User: The target is an ArnR1-like winged helix-turn-helix domain-containing protein from Pyrobaculum.

Target sequence: MARKRRRSRLEIVIDILETVKAECKPPTRIATEANLAYDRMVKILEALVARGLVRENAGTFCISAEGLKLLESYSQWKWLLDLLGV

Starting binder: HEEEIRALKAAKEALIAIKEGRTSDDVLIKFLLGPPYISKEEAERAVREGLREYARLRRAGESVSRKAAIVKGIADLLNKKIKELEEKAKQ

Computed backbone of the complex, before any changes:
């Protein structure tokens, strides 16, 4: 195993949302910037679109208002999730 | 008020799931999208109250979970907020 622990699925979701926070991006850039295998990233991205956290625009993907809410809330509440061991 | 109440109830249900060890990303996202109606200070106070009760029960010889006590502290805060908003909705 590499030098660091594996990210939780929630941490991976947050990383993907962070990659598209400032601008819409094609899937290949998202996978690279979130440090994910392409096939795994695409499956997660599709779920985020279905949940309304990301939207697709002309082959690129953009954070939604709900996705921005999730990022803000994660920043605010990560301390509690850590305390609860999640 | 109705959206706020719904979000707080969803956050409370997600906390119960977390207490029970169910920590899928669906559960955690539900929690995170629910609690914008409480302050960090209120949450920190609720955690301290839960931990104070935990320590008291431990000293009394009770078999208690620290996680469950923290969850109870936050859930009590959420219930209080829900009740306050429900009373406002009647006015």
């Amino acid at each position: 195993m590499a030098r660091k622990r594996r990210r939780s699925r929630l941490e991976i979701v947050i990383d993907i949302l962070e990659t598209v926070k400032a601008e819409c991006k094609p899937p290949t850039r998202i996978a690279t910037e979130a440090n994910l295998a392409y096939d795994r990233m695409v499956k997660i991205l599709e779920a985020l679109v279905a949940r309304g956290l990301v939207r697709e625009n002309a082959g690129t993907f953009c954070i939604s208002a709900e996705g921005l809410k999730l990022l803000e809330s994660y920043s605010q509440w990560k301390w509690l999730l850590d305390l609860l061991g999640v | 008020h109705e959206e706020e109440i719904r979000a707080l109830k969803a956050a409370k249900e997600a906390l119960i799931a977390i207490k029970e060890g169910r920590t899928s990303d669906d559960v955690l996202i539900k929690f995170l999208l629910g609690p914008p109606y409480i302050s960090k200070e209120e949450a920190e106070r609720a955690v301290r109250e839960g931990l104070r009760e935990y320590a008291r029960l431990r000293r009394a010889g009770e078999s208690v979970s620290r996680k469950a006590a923290i969850v109870k502290g936050i859930a009590d805060l959420l219930n209080k907020k829900i009740k306050e908003l429900e009373e406002k909705a009647k006015q």

All structures and binding effects here come from computation, not measurement.

Does the binder variant with phenylalanine 31 to isoleucine bind more tightly than the starting design, our baseline?

Advisor: No, predicted binding is essentially unchanged, so the baseline stays. In the binder's second helix, Phe31 rests against target Leu80 and Leu81. Isoleucine keeps Leu81 and trades Leu80 for Trp77, suggesting that this greasy patch accepts a nonpolar side chain without a ring.

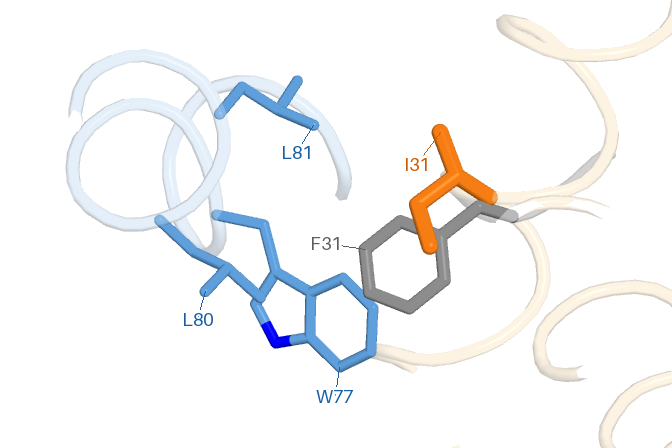
Phenylalanine 31 to isoleucine, with the old side chain gray, the new one orange, and target Trp77, Leu80 and Leu81 blue. Throughout, dashed lines are the polar contacts of just the one model drawn; the text follows the consensus of the predictions, so the two can differ.

User: Which way does aspartate 25 to glutamine, together with isoleucine 38 to leucine, shift affinity?

Advisor: Downward; affinity likely drops. Binder Asp25, in the second helix, forms salt bridges with target Arg9 and Arg51. Neutral glutamine gives these up, though it touches Arg9 and hydrogen-bonds to its backbone. Loop position 38 meets target Trp77 either way. The lost charge is a plausible cause, but the pair doesn't isolate it.

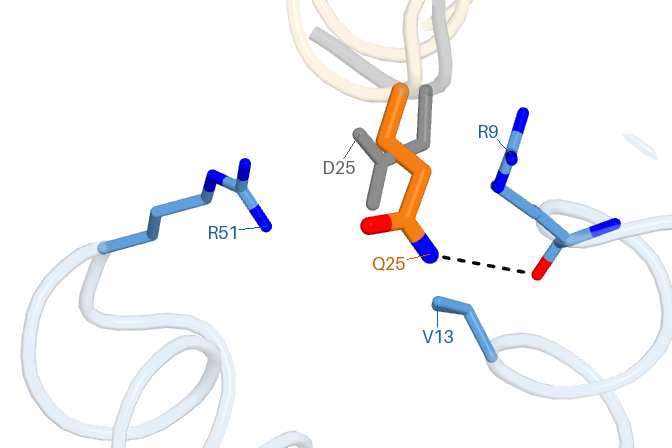
Aspartate 25 to glutamine, with target Arg9, Val13 and Arg51.

User: Were the binder to carry valine 71 to methionine, how would it fare?

Advisor: Likely worse than the baseline. Val71, in the fourth helix, only grazes target Leu84. Methionine reaches it properly, but binder Ile18 loses its contact there, so the longer side chain may be crowding its neighbours.

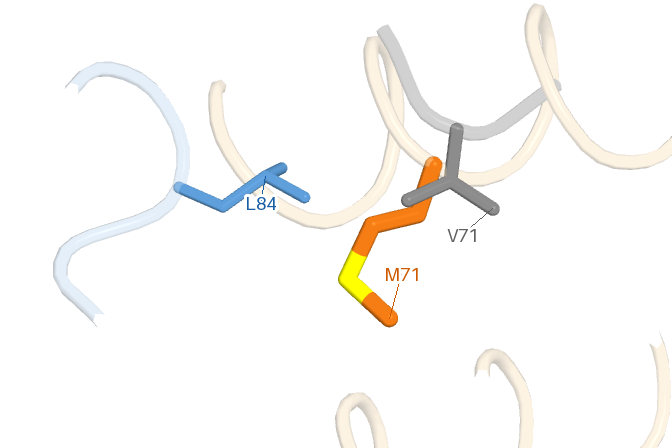
Valine 71 to methionine, with target Leu84.

User: True or false: the leucine 33 to glutamate variant binds less tightly than the baseline.

Advisor: True, it is predicted to bind less tightly. Leu33, in the second helix, lies against target Glu66, Lys69 and Leu70. Glutamate holds none of them consistently, and binder Leu32 loses target Leu81. A negative charge probably sits poorly beside a leucine and another glutamate.

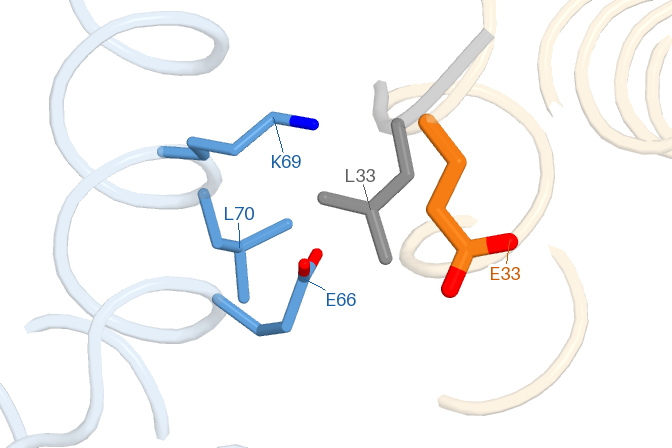
Leucine 33 to glutamate, with target Glu66, Lys69 and Leu70.

User: How does leucine 33 to tyrosine affect the bound state?

Advisor: The modelled bound state is about as stable as before, and leucine stays. Tyrosine loses target Lys69, but still covers Leu70 and hydrogen-bonds to the backbone of Glu66. Keeping nonpolar contact with Leu70 may be what separates it from glutamate.

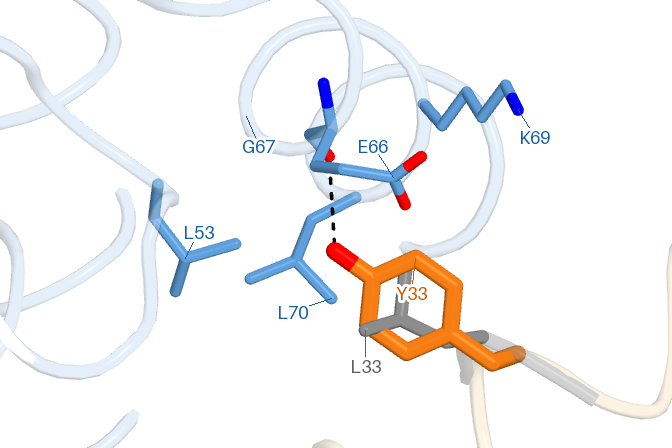
Leucine 33 to tyrosine, with target Leu53, Glu66, Gly67, Lys69 and Leu70.

User: What does aspartate 25 to tyrosine do to complex formation?

Advisor: It is predicted to leave it largely unaffected, so aspartate stays. The salt bridges to target Arg9 and Arg51 go, but the ring lies against both arginines, and binder Phe31 and Leu32 pick up target Trp77. These gains may offset the lost charge and a few contacts lost elsewhere.

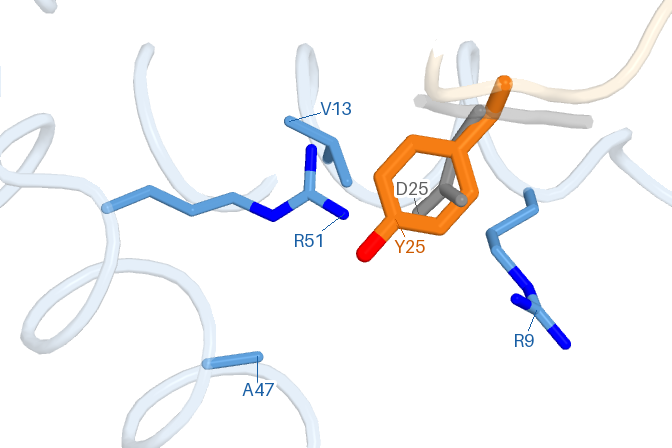
Aspartate 25 to tyrosine, with target Arg9, Val13, Ala47 and Arg51.

User: Does phenylalanine 31 to tyrosine, with isoleucine 38 to methionine, give tighter binding?

Advisor: No; predicted binding is weaker. Tyr31 no longer settles against target Leu80 and Leu81, while Met38 keeps target Trp77. A hydroxyl may be unwelcome among those leucines, though either replacement could be responsible.

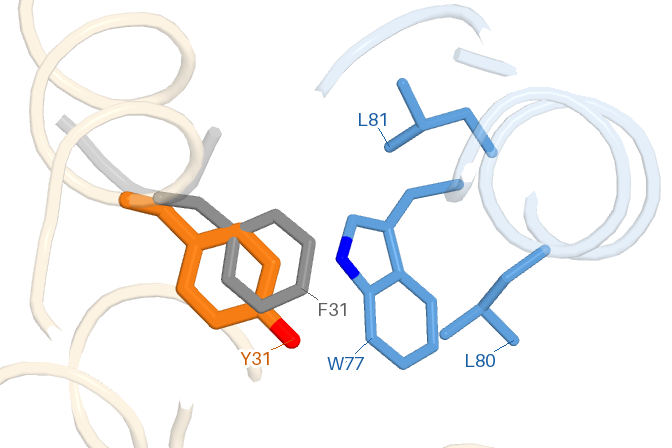
Phenylalanine 31 to tyrosine, with target Trp77, Leu80 and Leu81.

User: Predict the shift in affinity from leucine 33 to tryptophan plus lysine 67 to methionine.

Advisor: Affinity likely falls. Trp33 keeps target Glu66 and Leu70 and swaps Lys69 for Leu53, while binder Leu32 loses target Leu81. In the fourth helix, Met67 leans on target Leu84, which lysine only brushed. Tryptophan's bulk or the missing positive charge could each be the cost.

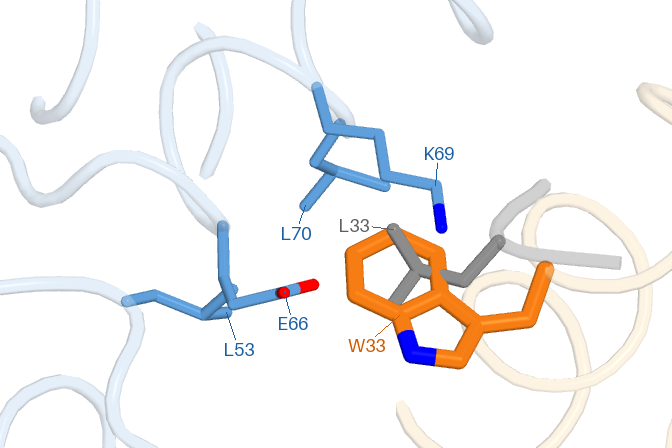
Leucine 33 to tryptophan, with target Leu53, Glu66, Lys69 and Leu70.

User: How would the binder fare with leucine 32 to valine and serine 39 to threonine?

Advisor: Likely worse than the baseline. Leu32, in the second helix, nestles among target Leu10, Leu70, Ser73, Tyr74 and Leu81, and its backbone hydrogen-bonds to Ser73. Valine loses Leu10, Leu81 and that bond. Loop position 39 hardly meets target Trp77 in either form, so an underfilled pocket is the likelier explanation, though it isn't isolated.

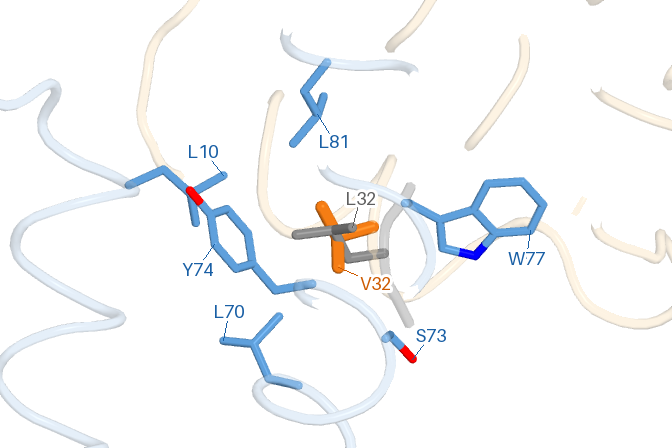
Leucine 32 to valine, with target Leu10, Leu70, Ser73, Tyr74, Trp77 and Leu81.

User: True or false: lysine 40 to glutamine with lysine 67 to arginine weakens binding.

Advisor: False; this variant is predicted to bind more tightly, and it becomes the baseline. Lys40, in the third helix, simply leaned on target Trp79. Glutamine hydrogen-bonds to Trp79 and the backbone of Gln76, and also touches Trp77. Arg67 adds a hydrogen bond to the backbone of target Leu84. Both side chains suit exposed polar groups, and the credit can't be divided between them.

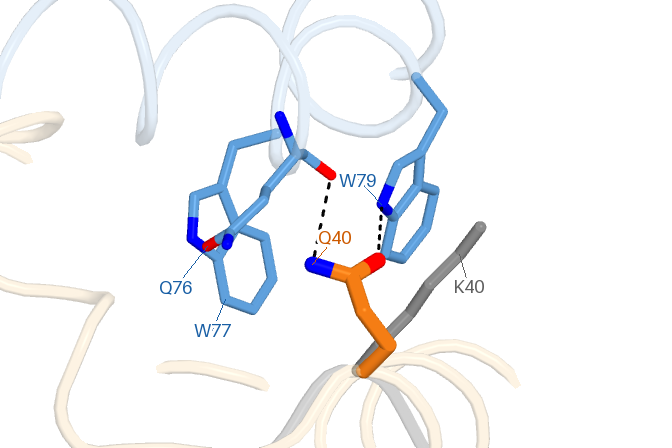
Lysine 40 to glutamine, with target Gln76, Trp77 and Trp79.

User: How would you characterise the impact of isoleucine 74 to methionine on the bound state?

Advisor: The bound state is predicted to be stabilised, and Met74 joins the baseline. Both side chains reach from the fourth helix to target Leu80, and binder Phe31 now gains target Trp77. Flexible, unbranched methionine may let this nonpolar cluster fit together better.

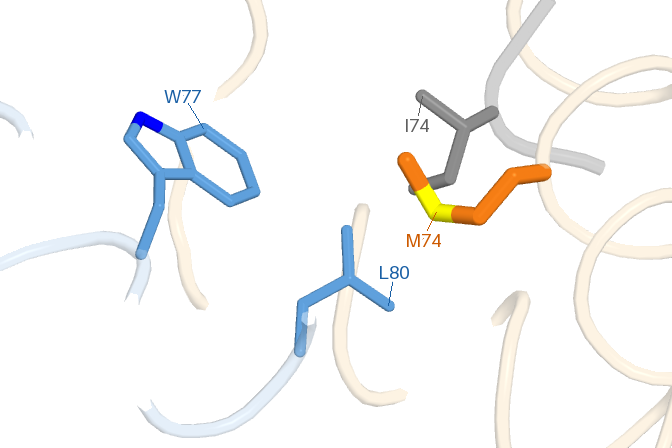
Isoleucine 74 to methionine, with target Trp77 and Leu80.

User: Predict the outcome of alanine 43 to proline on complex formation.

Advisor: Complex formation is predicted to be strongly disfavoured. Ala43, in the third helix, tucks against target Trp77 and Trp79. With proline, no reliable bound arrangement emerges, so its contacts are unknown. Proline lacks the backbone hydrogen a helix needs and may distort this one just where it meets the tryptophans.

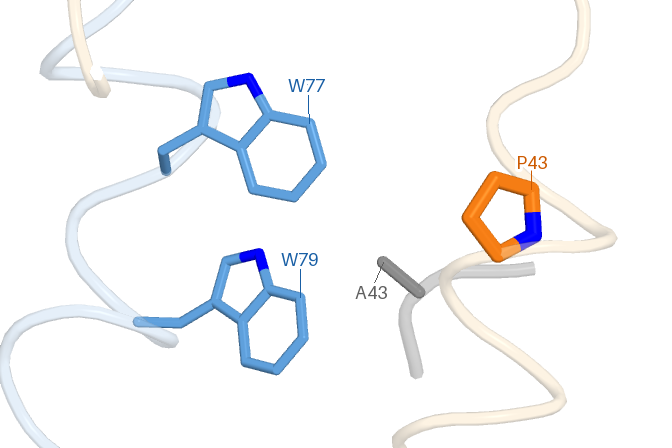
Alanine 43 to proline, laid onto the earlier design's pose, with target Trp77 and Trp79.

User: Does the aspartate 26 to serine variant bind more tightly than the baseline?

Advisor: No; predicted binding is much weaker. Asp26, in the second helix, forms a salt bridge with target Arg51, which serine scarcely reaches. Farther off, binder Phe31 and Ile38 lose target Trp77, and binder Gln40 loses its bond to target Gln76. Removing the charge may unsettle the wider interface.

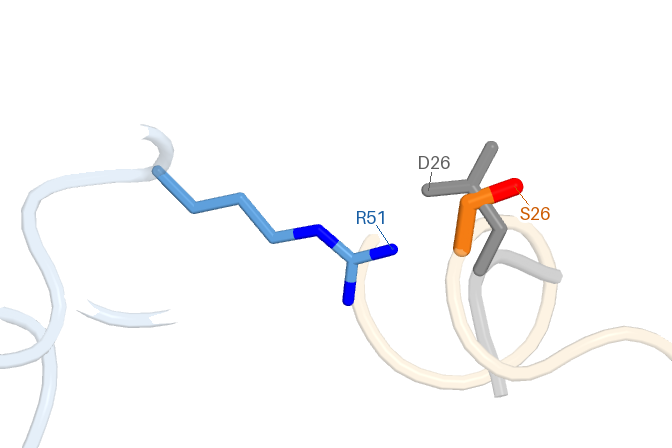
Aspartate 26 to serine, with target Arg51.

User: Which way does aspartate 26 to glutamate move affinity?

Advisor: Neither way; affinity is likely about unchanged, and aspartate stays. Glutamate also loses the salt bridge to target Arg51, while binder Asp25 and Ile29 gain target Leu10. The bridge alone therefore can't explain the serine result. Keeping a negative charge nearby may matter more.

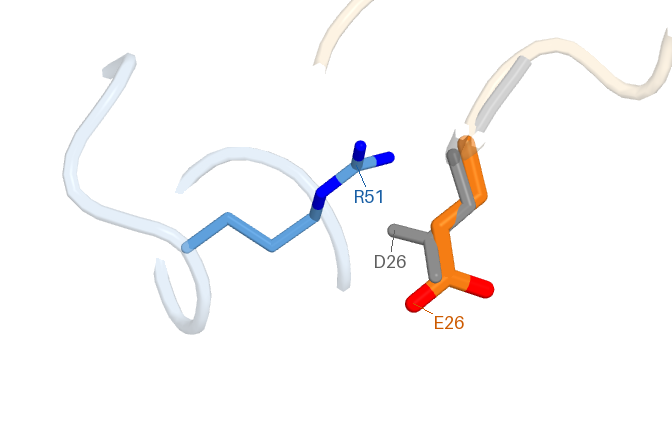
Aspartate 26 to glutamate, with target Arg51.

User: How would a variant with isoleucine 38 to alanine and arginine 67 to glutamate fare?

Advisor: Likely worse than the baseline. Ala38 all but loses target Trp77. Glu67 touches target Leu84 but, unlike arginine, can't donate a hydrogen bond to its backbone. Binder Phe31 also loses target Leu80. Either replacement could account for the drop.

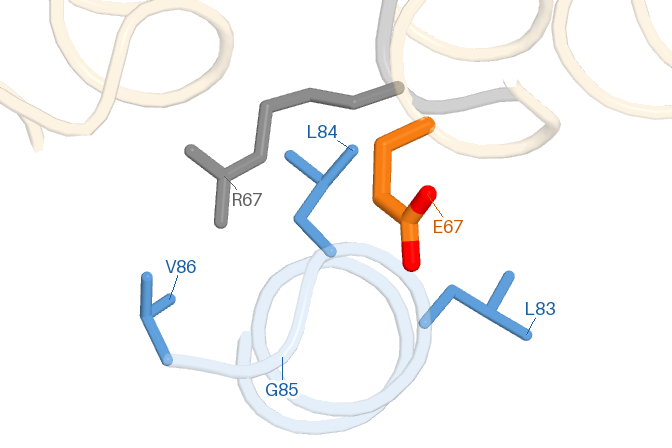
Arginine 67 to glutamate, with target Leu83, Leu84, Gly85 and Val86.

User: True or false: on the present baseline, aspartate 25 to tyrosine weakens binding.

Advisor: True, according to the prediction. Tyrosine gives up the salt bridge to target Arg9 and lies against Arg9 and Val13. It misses Arg51 this time, while binder Thr23 loses target Val86 and binder Leu32 loses target Trp77. The same replacement was neutral earlier, so its ability to compensate seems to depend on the rest of the design.

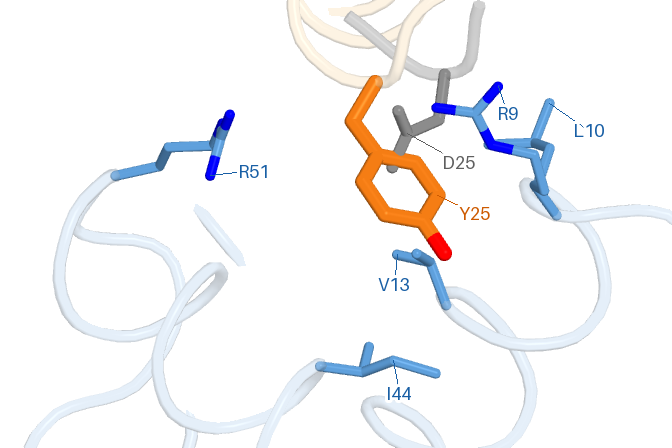
Aspartate 25 to tyrosine, with target Arg9, Leu10, Val13, Ile44 and Arg51.

User: What is the impact of proline 35 to methionine on the bound state?

Advisor: It is predicted to be stabilised, and this variant becomes the baseline. Pro35, in the second helix, has no lasting hold on the target in the preceding design, whereas methionine lies against Trp77. Binder Phe31 shifts from target Trp77 to Leu81, and binder Gln40 gains target Trp77. A long nonpolar side chain probably covers the tryptophan ring better.

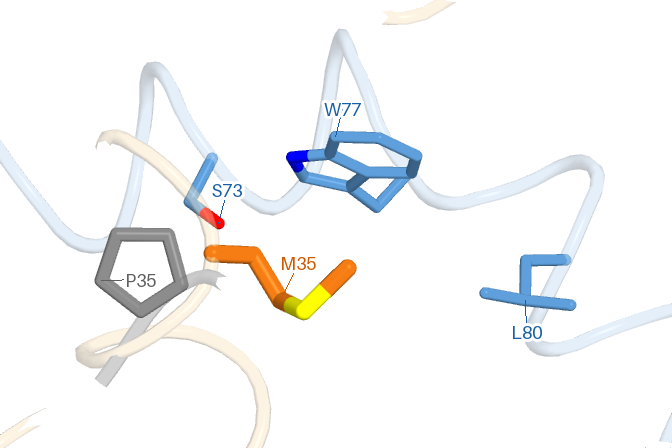
Proline 35 to methionine, with target Ser73, Trp77 and Leu80.

User: What does aspartate 25 to glutamine, on its own, do to complex formation?

Advisor: Complex formation is predicted to be disfavoured, so aspartate stays. Glutamine touches target Arg9 and Val13 and hydrogen-bonds to the Arg9 backbone, but forfeits the salt bridges to Arg9 and Arg51. With no second replacement involved, this supports a preference for negative charge here.

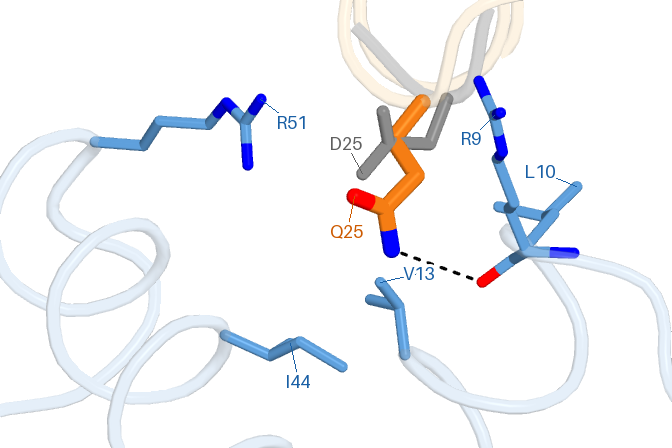
Aspartate 25 to glutamine, with target Arg9, Leu10, Val13, Ile44 and Arg51.

User: Which design comes out best overall?

Advisor: The one carrying lysine 40 to glutamine, lysine 67 to arginine, isoleucine 74 to methionine and proline 35 to methionine. It is predicted to bind far better than the start, with a confidently modelled interface.

Its sequence is: HEEEIRALKAAKEALIAIKEGRTSDDVLIKFLLGMPYISQEEAERAVREGLREYARLRRAGESVSRRAAIVKGMADLLNKKIKELEEKAKQ

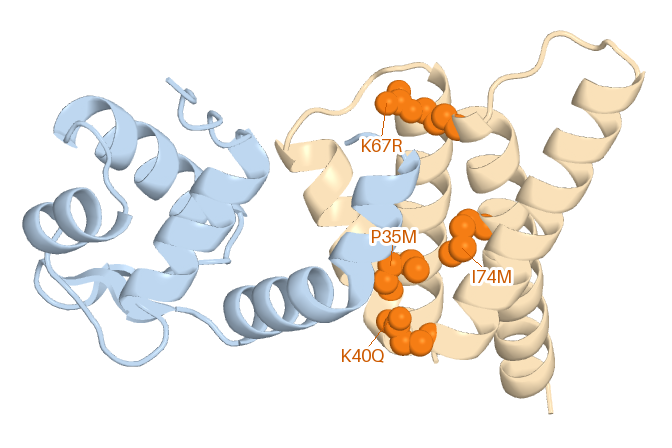
The whole final complex, with the target pale blue, the binder pale orange, and side chains that differ from the start as orange spheres.

User: What does this target want from a binder?

Advisor: The predictions favour a nonpolar core with polar contacts around it. Binder Leu32 fills the pocket around target Leu70, Tyr74 and Leu81. Binder position 33 suits leucine or tyrosine over target Leu70, and position 31 suits phenylalanine or isoleucine beside target Leu81. Methionines at binder positions 35 and 74 cover target Trp77 and Leu80 respectively, while binder Ile38 and Ala43 also lie against Trp77.

Near target Arg9 and Arg51, the predictions favour aspartate at binder position 25 and either acidic residue at 26. Binder Gln40 and Arg67, favoured as a pair, supply hydrogen bonds to target Trp79 and the backbone of Gln76 and Leu84.

They disfavour proline at binder position 43 and serine at 26 most strongly, and also glutamate at 33, methionine at 71 and glutamine at 25. Shrinking 32 or 38, tyrosine at 31, tryptophan at 33, and methionine or glutamate at 67 look unpromising too, though each appears only alongside another replacement.